# Reading a Nanobody Interface on a Nucleotidyltransferase Domain

The target is a nucleotidyltransferase domain-containing protein from Lactococcus.

Target sequence: MSVLSMKEIVEKIRPIIKEYQIPEVWIFGSYARNEASENSDIDLVVNSSDIDDYAFLFDLEEKIEKVLNRSVDIIEEETLYNKRTPQRERFNTSVRNEMFKLI

Starting nanobody, numbered sequentially from its first residue: QVQLVESGGGLVQVGGSLRLSCVVSGSIDFILRMGWYRQAPGKRREMVADIDDDGITIYAGSVKGRFTISRDNAKKTSYLQMNNVKPEDTGVYYCRLRGLGSYWGQGTQVTVSS

A model of the two together, with the target as the first chain:
């Protein structure tokens, strides 16, 4: 396996993103930092009206994993703005600071 | 620096129980989600159970009502209690954690015999 380019990621996930009616997608983690290796997961943030359904998120994650042939981790954007424990707030701030828009 | 060590796998009879553990070590400040996945021979790896930092759980339909995931944030450990196991539960079980980064364990074999 090789490190995917941002262009490859966008091209492969766009049909799925359209099917699930997701208006915006960001990337974070090692890919966003240009530190990805062949074994790196692809970390995404999504904004969706169906945010409350964890089954929706895992179904989306599975489909994206299939087309990218990589492990994928998806976070709902709204959860990055909920007030939480200090540790969760630090995590949320780190994601917001590094994420950038793919779609 | 982050390591996941699964334990508790092995041979179990149909209808029996097993408890898997996953201990996270290394320098990680926050674990957003901990999960268990499994892979049977010739099949894709599938999600079995997941638990977030608030304790909200989700299960694959095939294990709901039989398996229970829990976590101990102080010990950075997740548990998968497998009850009333079936032959289709046979496979390698992987622990996964998510935070700033995503990490996988090396897997522990569960074999259900009749």
């Amino acid at each position: 396996m090789s490190v995917l380019s941002m262009k490859e990621i966008v091209e492969k996930i766009r049909p799925i993103i359209k099917e699930y009616q997701i208006p915006e997608v960001w990337i974070f983690g090692s890919y966003a930092r240009n530190e990805a290796s062949e074994n790196s997961d692809i970390d995404l943030v999504v904004n969706s009206s169906d945010i409350d359904d964890y089954a929706f998120l895992f179904d989306l994650e599975e489909k994206i994993e299939k087309v990218l042939n990589r492990s994928v981790d998806i976070i709902e954007e709204e959860t990055l703005y909920n007030k939480r424990t200090p540790q969760r707030e630090r995590f949320n701030t780190s994601v917001r600071n590094e994420m950038f828009k793919l779609i | 620096q982050v390591q996941l060590v699964e334990s508790g796998g092995g041979l179990v009879q149909v209808g029996g129980s097993l408890r898997l553990s996953c201990v996270v070590s290394g320098s990680i400040d926050f674990i957003l989600r901990m999960g268990w996945y499994r892979q049977a021979p010739g099949k894709r790896r599938e999600m079995v159970a997941d638990i977030d930092d608030d304790g909200i759980t989700i299960y694959a339909g095939s294990v709901k009502g039989r398996f229970t995931i829990s976590r101990d944030n102080a010990k950075k450990t997740s548990y998968l209690q497998m009850n009333n196991v079936k032959p289709e539960d046979t496979g390698v079980y992987y622990c996964r954690l998510r935070g700033l980064g995503s990490y996988w364990g090396q897997g522990t074999q569960v074999t259900v015999s009749s």

No laboratory measurements stand behind what follows: the structures and the binding outcomes alike are computed predictions.

## CDR1 and CDR3 at the Phe91 surface

Trial 1 combines two mutations, L32I in CDR1 and G99K in CDR3. Against the target, the pair is predicted to make for a worse binder, so the starting nanobody remains the working design. Its Leu32 lies against Ile75, Arg88 and Phe91 of the target, while Gly99 only grazes the target's Phe28 and Phe91. After the change, the model finds no reliable placement for either new side chain. Lysine puts a long, charged chain where glycine has none, which may disturb this close-fitting region, but the trial cannot separate its effect from that of isoleucine.

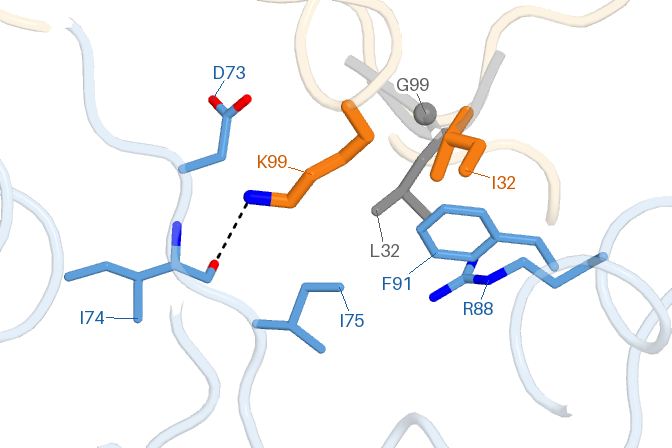
L32I and G99K near target residues Asp73, Ile74, Ile75, Arg88 and Phe91, with the old side chains in gray, the new ones in orange and the target's residues in blue. Here and below, any dashes link polar atoms that lie close in one sampled model; some don't hold up in repeat predictions, and the text doesn't count them.

## CDR2 and CDR3 at the edges of the site

Trial 2 makes the mutation D54N in CDR2. Predicted affinity for the target after D54N is about unchanged, and the working design stays as it is. Asp54 of the binder forms a salt bridge with the target's Arg84 and packs against it. Asn54 keeps the packing and replaces the salt bridge with a hydrogen bond. Asparagine is close to aspartate in size and still polar, which probably explains why the loss of charge costs so little here.

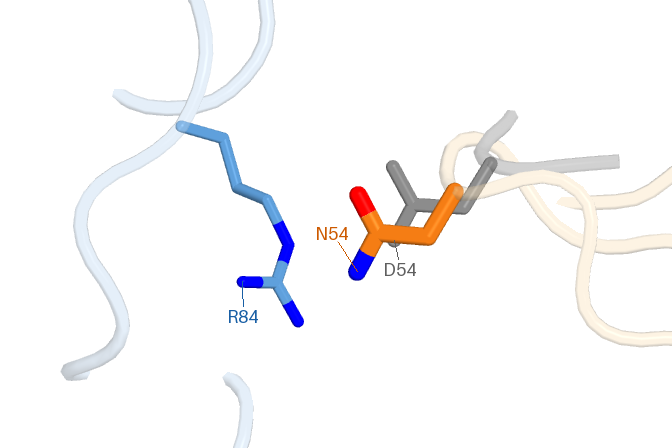
D54N in CDR2, shown with target residue Arg84.

Trial 3 pairs L100I with Y103A, both in CDR3. After these mutations, the binder is predicted to hold on to the target about as tightly as the working design does, and neither is carried forward. Leu100 packs on the target's Phe91 and Ser94; Ile100 keeps only a light touch on Phe91. Tyr103 has a slight contact with the target's Asp41, and Ala103 has no lasting one. Elsewhere, the binder's Arg96 gains a salt bridge with the target's Asp73 but loses its hydrogen bond to the backbone of Val72, and the binder's Asp52 loses its hydrogen bond to Tyr54. The new salt bridge may offset the losses, though the shares of the two mutations remain unknown.

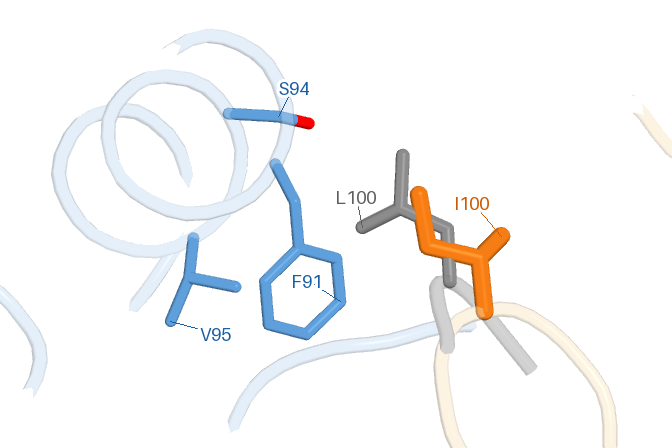
L100I in CDR3, shown with target residues Phe91, Ser94 and Val95.

## CDR1 and its CDR3 neighbor

Trial 4 combines L32N in CDR1 with D50L in CDR2. Introduced into this binder, the pair is predicted to be a severe setback for binding, and the working design does not change. Leu32 packs on the target's Ile75, Arg88 and Phe91, and Asp50 packs on Phe58. Neither replacement has a placement the model can trust. Asparagine is a poor match for the apolar Ile75 and Phe91, which may contribute, but the blame cannot be divided between the two mutations.

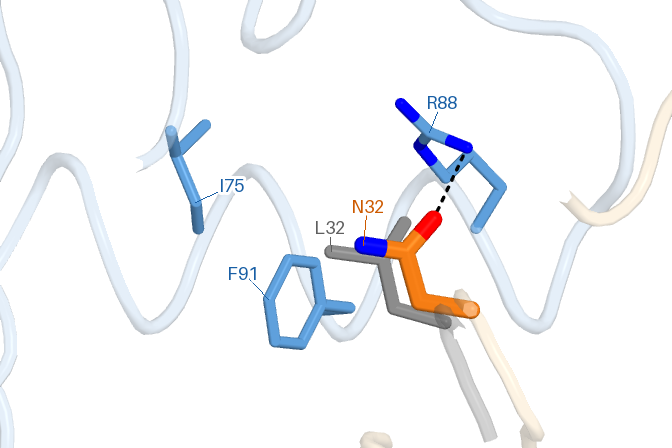
L32N in CDR1, shown with target residues Ile75, Arg88 and Phe91.

Trial 5 makes the single mutation F30L in CDR1. Against the target, F30L is predicted to make for a worse binder, so Phe30 stays. That phenylalanine packs on the target's Gln87, Arg88 and Phe91, whereas the position of Leu30 is left uncertain. Leucine is also apolar, so the likely loss is the aromatic ring, which suits a surface containing Phe91 and an arginine.

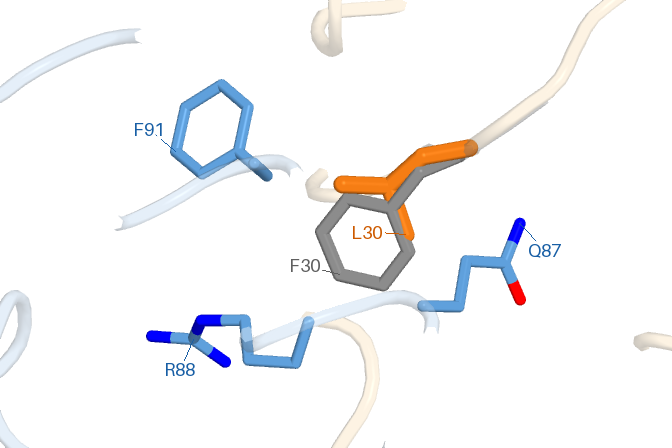
F30L in CDR1, shown with target residues Gln87, Arg88 and Phe91.

Trial 6 returns to position 32 with L32Y. Predicted affinity for the target after L32Y is about unchanged, and leucine is kept in the working design. Tyr32 packs on the same three target residues as Leu32: Ile75, Arg88 and Phe91. Tyrosine is large and aromatic enough to preserve this contact, which fits the level result.

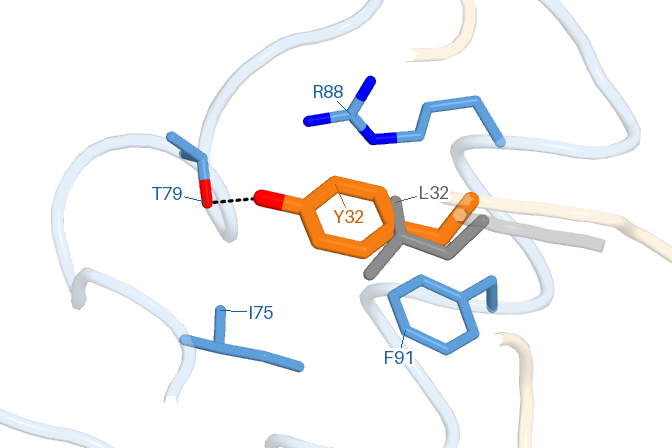
L32Y in CDR1, shown with target residues Ile75, Thr79, Arg88 and Phe91.

Trial 7 makes the mutation G99D in CDR3. After G99D, the binder is predicted to hold on to the target more loosely than the working design does, and Gly99 is retained. Glycine has slight contacts with the target's Phe28 and Phe91; Asp99 keeps only the one with Phe91. So small a change in contacts does not explain the result by itself. One possibility is that this spot has little room for any side chain.

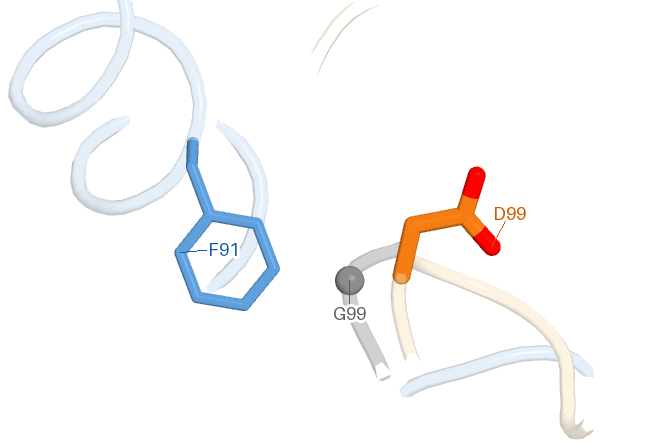
G99D in CDR3, shown with target residue Phe91.

Trial 8 makes the mutation F30S in CDR1. Introduced into this binder, F30S is predicted to be a severe setback for binding, and the working design again keeps Phe30. The phenylalanine's packing on the target's Gln87, Arg88 and Phe91 gives way to a serine with no dependable position. Serine is small and polar, so it probably gives up both the ring and the apolar bulk; leucine, which keeps some of that bulk, is predicted to do less harm.

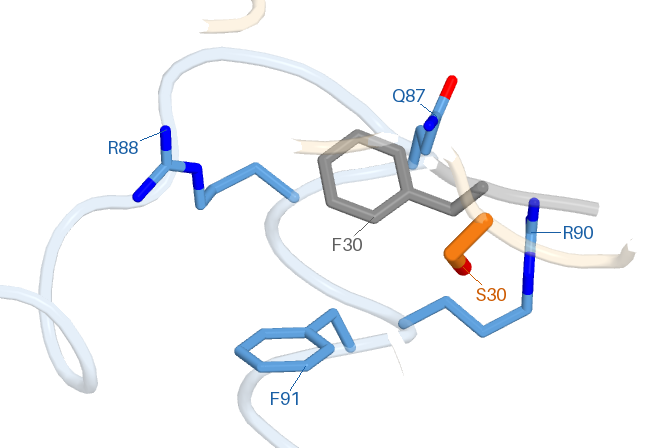
F30S in CDR1, shown with target residues Gln87, Arg88, Arg90 and Phe91.

## CDR2 and CDR3 across the target's helices and strands

Trial 9 combines I58V in CDR2 with L100R in CDR3. Against the target, the pair is predicted to make for a better binder, and both mutations enter the working design. Ile58 packs on the target's Tyr54, Ala55 and Phe58; Val58 keeps only Tyr54. Leu100 packs on Phe91 and Ser94, while Arg100 packs on Phe91 and forms a salt bridge with Glu98, despite lying near the like-charged Arg33 of the target.

The binder also shifts its pose. Its own Arg33 gains a hydrogen bond to the target's Tyr54, Tyr37 packs on Phe58 and Met47 packs on Tyr54. In exchange, Leu32 loses Ile75, Asp50 loses Phe58 and Asp52 loses its hydrogen bond to Tyr54. The opposite charges of Arg100 and Glu98 offer a plausible source of the gain, but the two mutations are not tested apart.

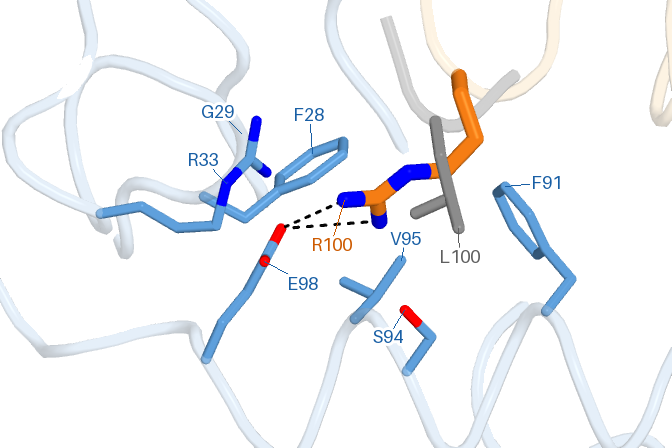
L100R in CDR3, shown with target residues Phe28, Gly29, Arg33, Phe91, Ser94, Val95 and Glu98.

Trial 10 makes the mutation R98H in CDR3. Predicted affinity for the target after R98H is reduced, and Arg98 stays. In the working design, Arg98 forms a salt bridge with the target's Glu61. His98 instead packs on Asp73 and hydrogen-bonds to it, while the binder's Arg96 loses its own salt bridge with Asp73. Histidine is shorter than arginine and usually carries little charge near neutral pH, so it is probably a weaker partner for this acidic patch.

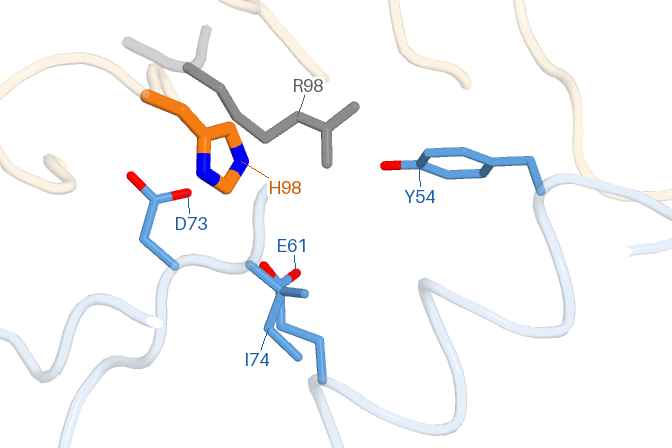
R98H in CDR3, shown with target residues Tyr54, Glu61, Asp73 and Ile74.

Trial 11 makes the mutation R96W in CDR3. After R96W, the binder is predicted to hold on to the target far more loosely than the working design does, so Arg96 is kept. That arginine forms salt bridges with the target's Glu61 and Asp73; Trp96 cannot be placed with confidence. Tryptophan is bulky and uncharged, and the loss of positive charge beside two acids is the likely problem.

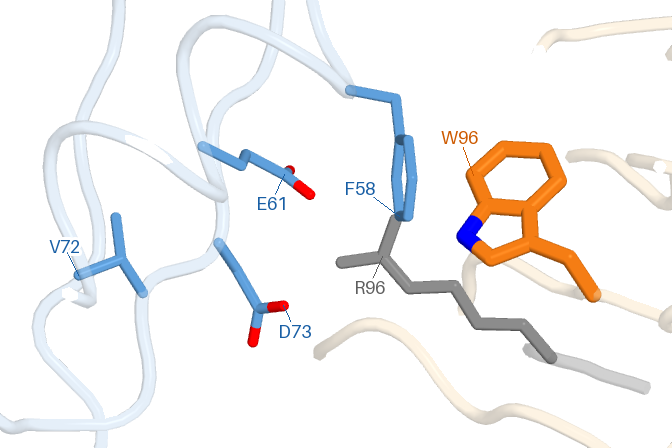
R96W in CDR3, shown with target residues Phe58, Glu61, Val72 and Asp73.

Trial 12 pairs D52I in CDR2 with G99K in CDR3. Introduced into this binder, the pair is predicted to be a severe setback for binding, and neither mutation is adopted. The binder's Asp52 makes a slight contact with the target's Arg88, and Gly99 lightly touches Asp73, Ile75 and Phe91. Both new side chains lack a settled position. Isoleucine removes a negative charge near Arg88, which may matter, but lysine changes at the same time and the contributions stay entangled.

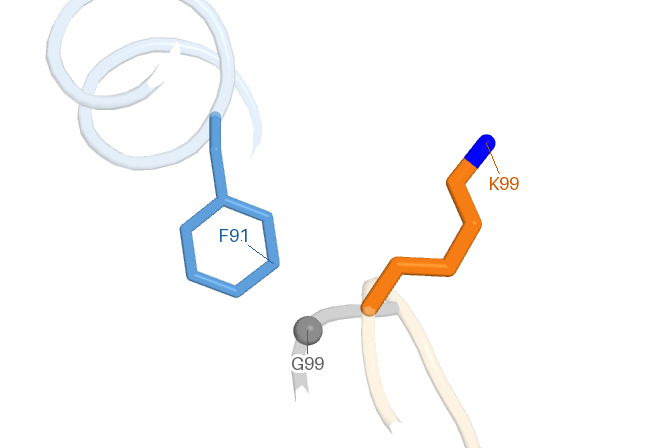
G99K in CDR3, shown with target residue Phe91.

Trial 13 makes the mutation G99V in CDR3. Against the target, G99V is predicted to make for a worse binder, and the working design keeps its glycine. Val99 retains a slight contact with the target's Phe91 but loses those with Asp73 and Ile75. Around it, Arg44 gains packing on Lys66, Asp50 on Phe58 and Val58 on Ala55, while the binder's Arg33 loses its hydrogen bond to Tyr54, Tyr37 loses Phe58 and Met47 loses Tyr54. Even valine's modest bulk may be too much at this position.

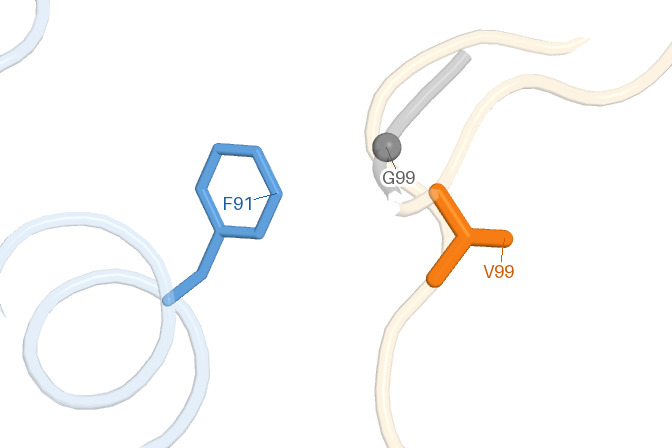
G99V in CDR3, shown with target residue Phe91.

## CDR1 and CDR3 beside the target's strands

Trial 14 makes the mutation L32R in CDR1. Predicted affinity for the target after L32R is improved, and Arg32 joins the working design. Leu32 packs on the target's Arg88 and Phe91. Arg32 packs on Ile75 and Phe91 and forms a salt bridge with Asp73.

The pose shifts again: the binder's Asp29 gains a salt bridge with the target's Arg90, Arg33 packs on Phe58 and Arg44 packs on Lys66. The contacts lost are Arg33's hydrogen bond to Tyr54, Tyr37's packing on Phe58 and Met47's on Tyr54. The new charge pairing with Asp73 is a likely reason for the gain.

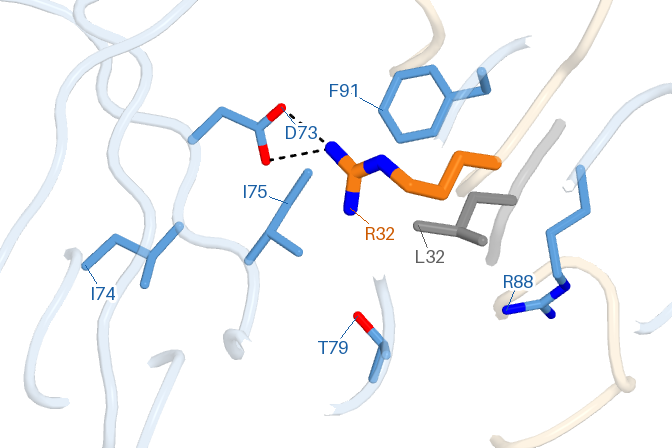
L32R in CDR1, shown with target residues Asp73, Ile74, Ile75, Thr79, Arg88 and Phe91.

Trial 15 makes the mutation R98H again, now in the updated design. After R98H, the binder is predicted to hold on to the target more loosely than the working design does, and arginine remains. Here Arg98 packs on the target's Phe58 and forms salt bridges with Glu61 and Asp73. His98 packs on Asp73 and hydrogen-bonds to it.

The binder's Arg33 gains salt bridges with Glu61 and Asp73, and Arg96 gains one with Glu65 but loses one with Asp41; Ser102 also loses its packing on Asp41. These gains apparently do not make up for the weaker charge pairing expected of histidine.

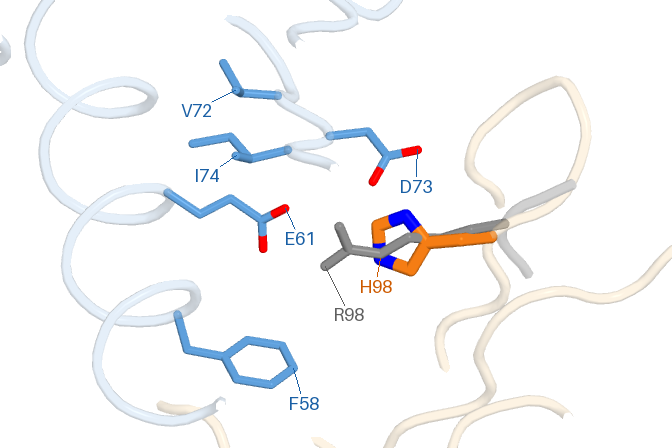
R98H in CDR3 of the updated design, shown with target residues Phe58, Glu61, Val72, Asp73 and Ile74.

## CDR2 and CDR3 at the strand edge

Trial 16 makes the mutation I56R in CDR2. Introduced into this binder, I56R is predicted to be an improvement for binding, and it is carried forward. Ile56 packs on the target's Tyr54; Arg56 keeps that contact and adds a salt bridge with Glu76.

Elsewhere, the binder's Asp29 gains packing on Gln87, and its Arg33 gains a hydrogen bond to Tyr54 and a salt bridge with Glu61. Arg44 loses its packing on Lys66, Asp52 its hydrogen bond to Tyr54, and Arg96 its hydrogen bond to the backbone of Val72. The gain probably comes from adding a charge opposite Glu76 without giving up Tyr54.

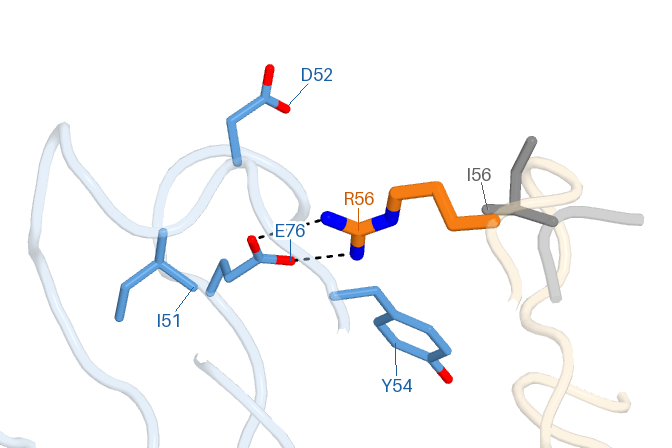
I56R in CDR2, shown with target residues Ile51, Asp52, Tyr54 and Glu76.

Trial 17 combines G99L with S102Y, both in CDR3. Against the target, the pair is predicted to make for a worse binder, and the working design is left as it was. Gly99 only brushes the target's Phe91, whereas Leu99 packs on Phe28, Asp73 and Phe91, and its backbone hydrogen-bonds to Asp73. Ser102 has a slight contact with Asp41; Tyr102 packs on Ser71 instead.

Arg56 also gains a hydrogen bond to the backbone of Ile51, and Arg98 gains a salt bridge with Glu65 and a hydrogen bond to the backbone of Val72. The added contacts do not explain the poorer result, and the two mutations cannot be judged separately.

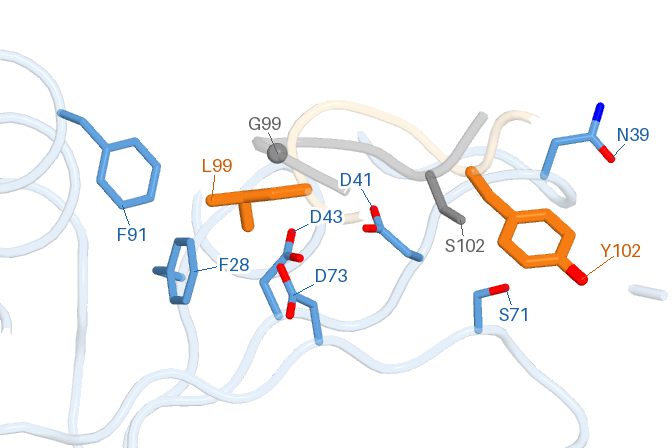
G99L and S102Y, with the old binder laid onto the new pose, shown with target residues Phe28, Asn39, Asp41, Asp43, Ser71, Asp73 and Phe91.

## The assembled interface

The best design overall is the one reached with I56R. It carries L32R, I56R, I58V and L100R, and is predicted to bind far better than the starting nanobody.

Final sequence: QVQLVESGGGLVQVGGSLRLSCVVSGSIDFIRRMGWYRQAPGKRREMVADIDDDGRTVYAGSVKGRFTISRDNAKKTSYLQMNNVKPEDTGVYYCRLRGRGSYWGQGTQVTVSS

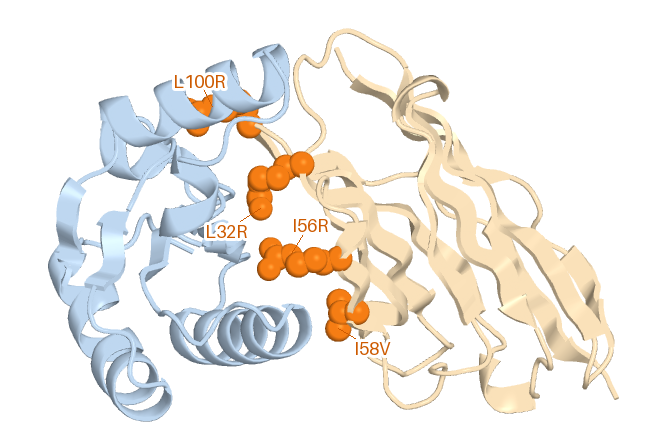
The whole final complex, with the target in pale blue, the binder in pale orange and the side chains that differ from the start as orange spheres.

## What this target wants from a binder

The predictions favor positive charge opposite the target's acidic residues. Arginine at position 32 meets Asp73, and arginine at 56 meets Glu76; each is supported by a trial of its own. Arg100 meets Glu98, but its benefit is known only together with I58V. At position 98, arginine is favored over histidine in two different versions of the binder, and at position 96 it is strongly favored over tryptophan.

Position 30 calls for an aromatic side chain against Gln87, Arg88 and Phe91: leucine is predicted to be worse than phenylalanine, and serine far worse. Position 32 is more adaptable. Tyrosine matches leucine there and arginine surpasses it, while isoleucine and asparagine appear only in losing pairs, so neither can be judged alone.

In CDR2, the binder's Asp53 and Asp54 suit the target's basic Arg84 and Arg88. Asparagine is tolerated at 54, so a full charge does not seem essential there. Replacing Asp50 or Asp52 with an apolar residue looks risky, though both were changed only alongside other mutations.

Position 99 is best left as glycine. Aspartate and valine are each predicted to weaken binding on their own, and lysine and leucine appear only in pairs that do worse. Extra contacts alone are no guarantee of a gain, as the leucine pair shows. The predictions favor arginines matched to acids, an aromatic ring near Phe91, and no added bulk at position 99.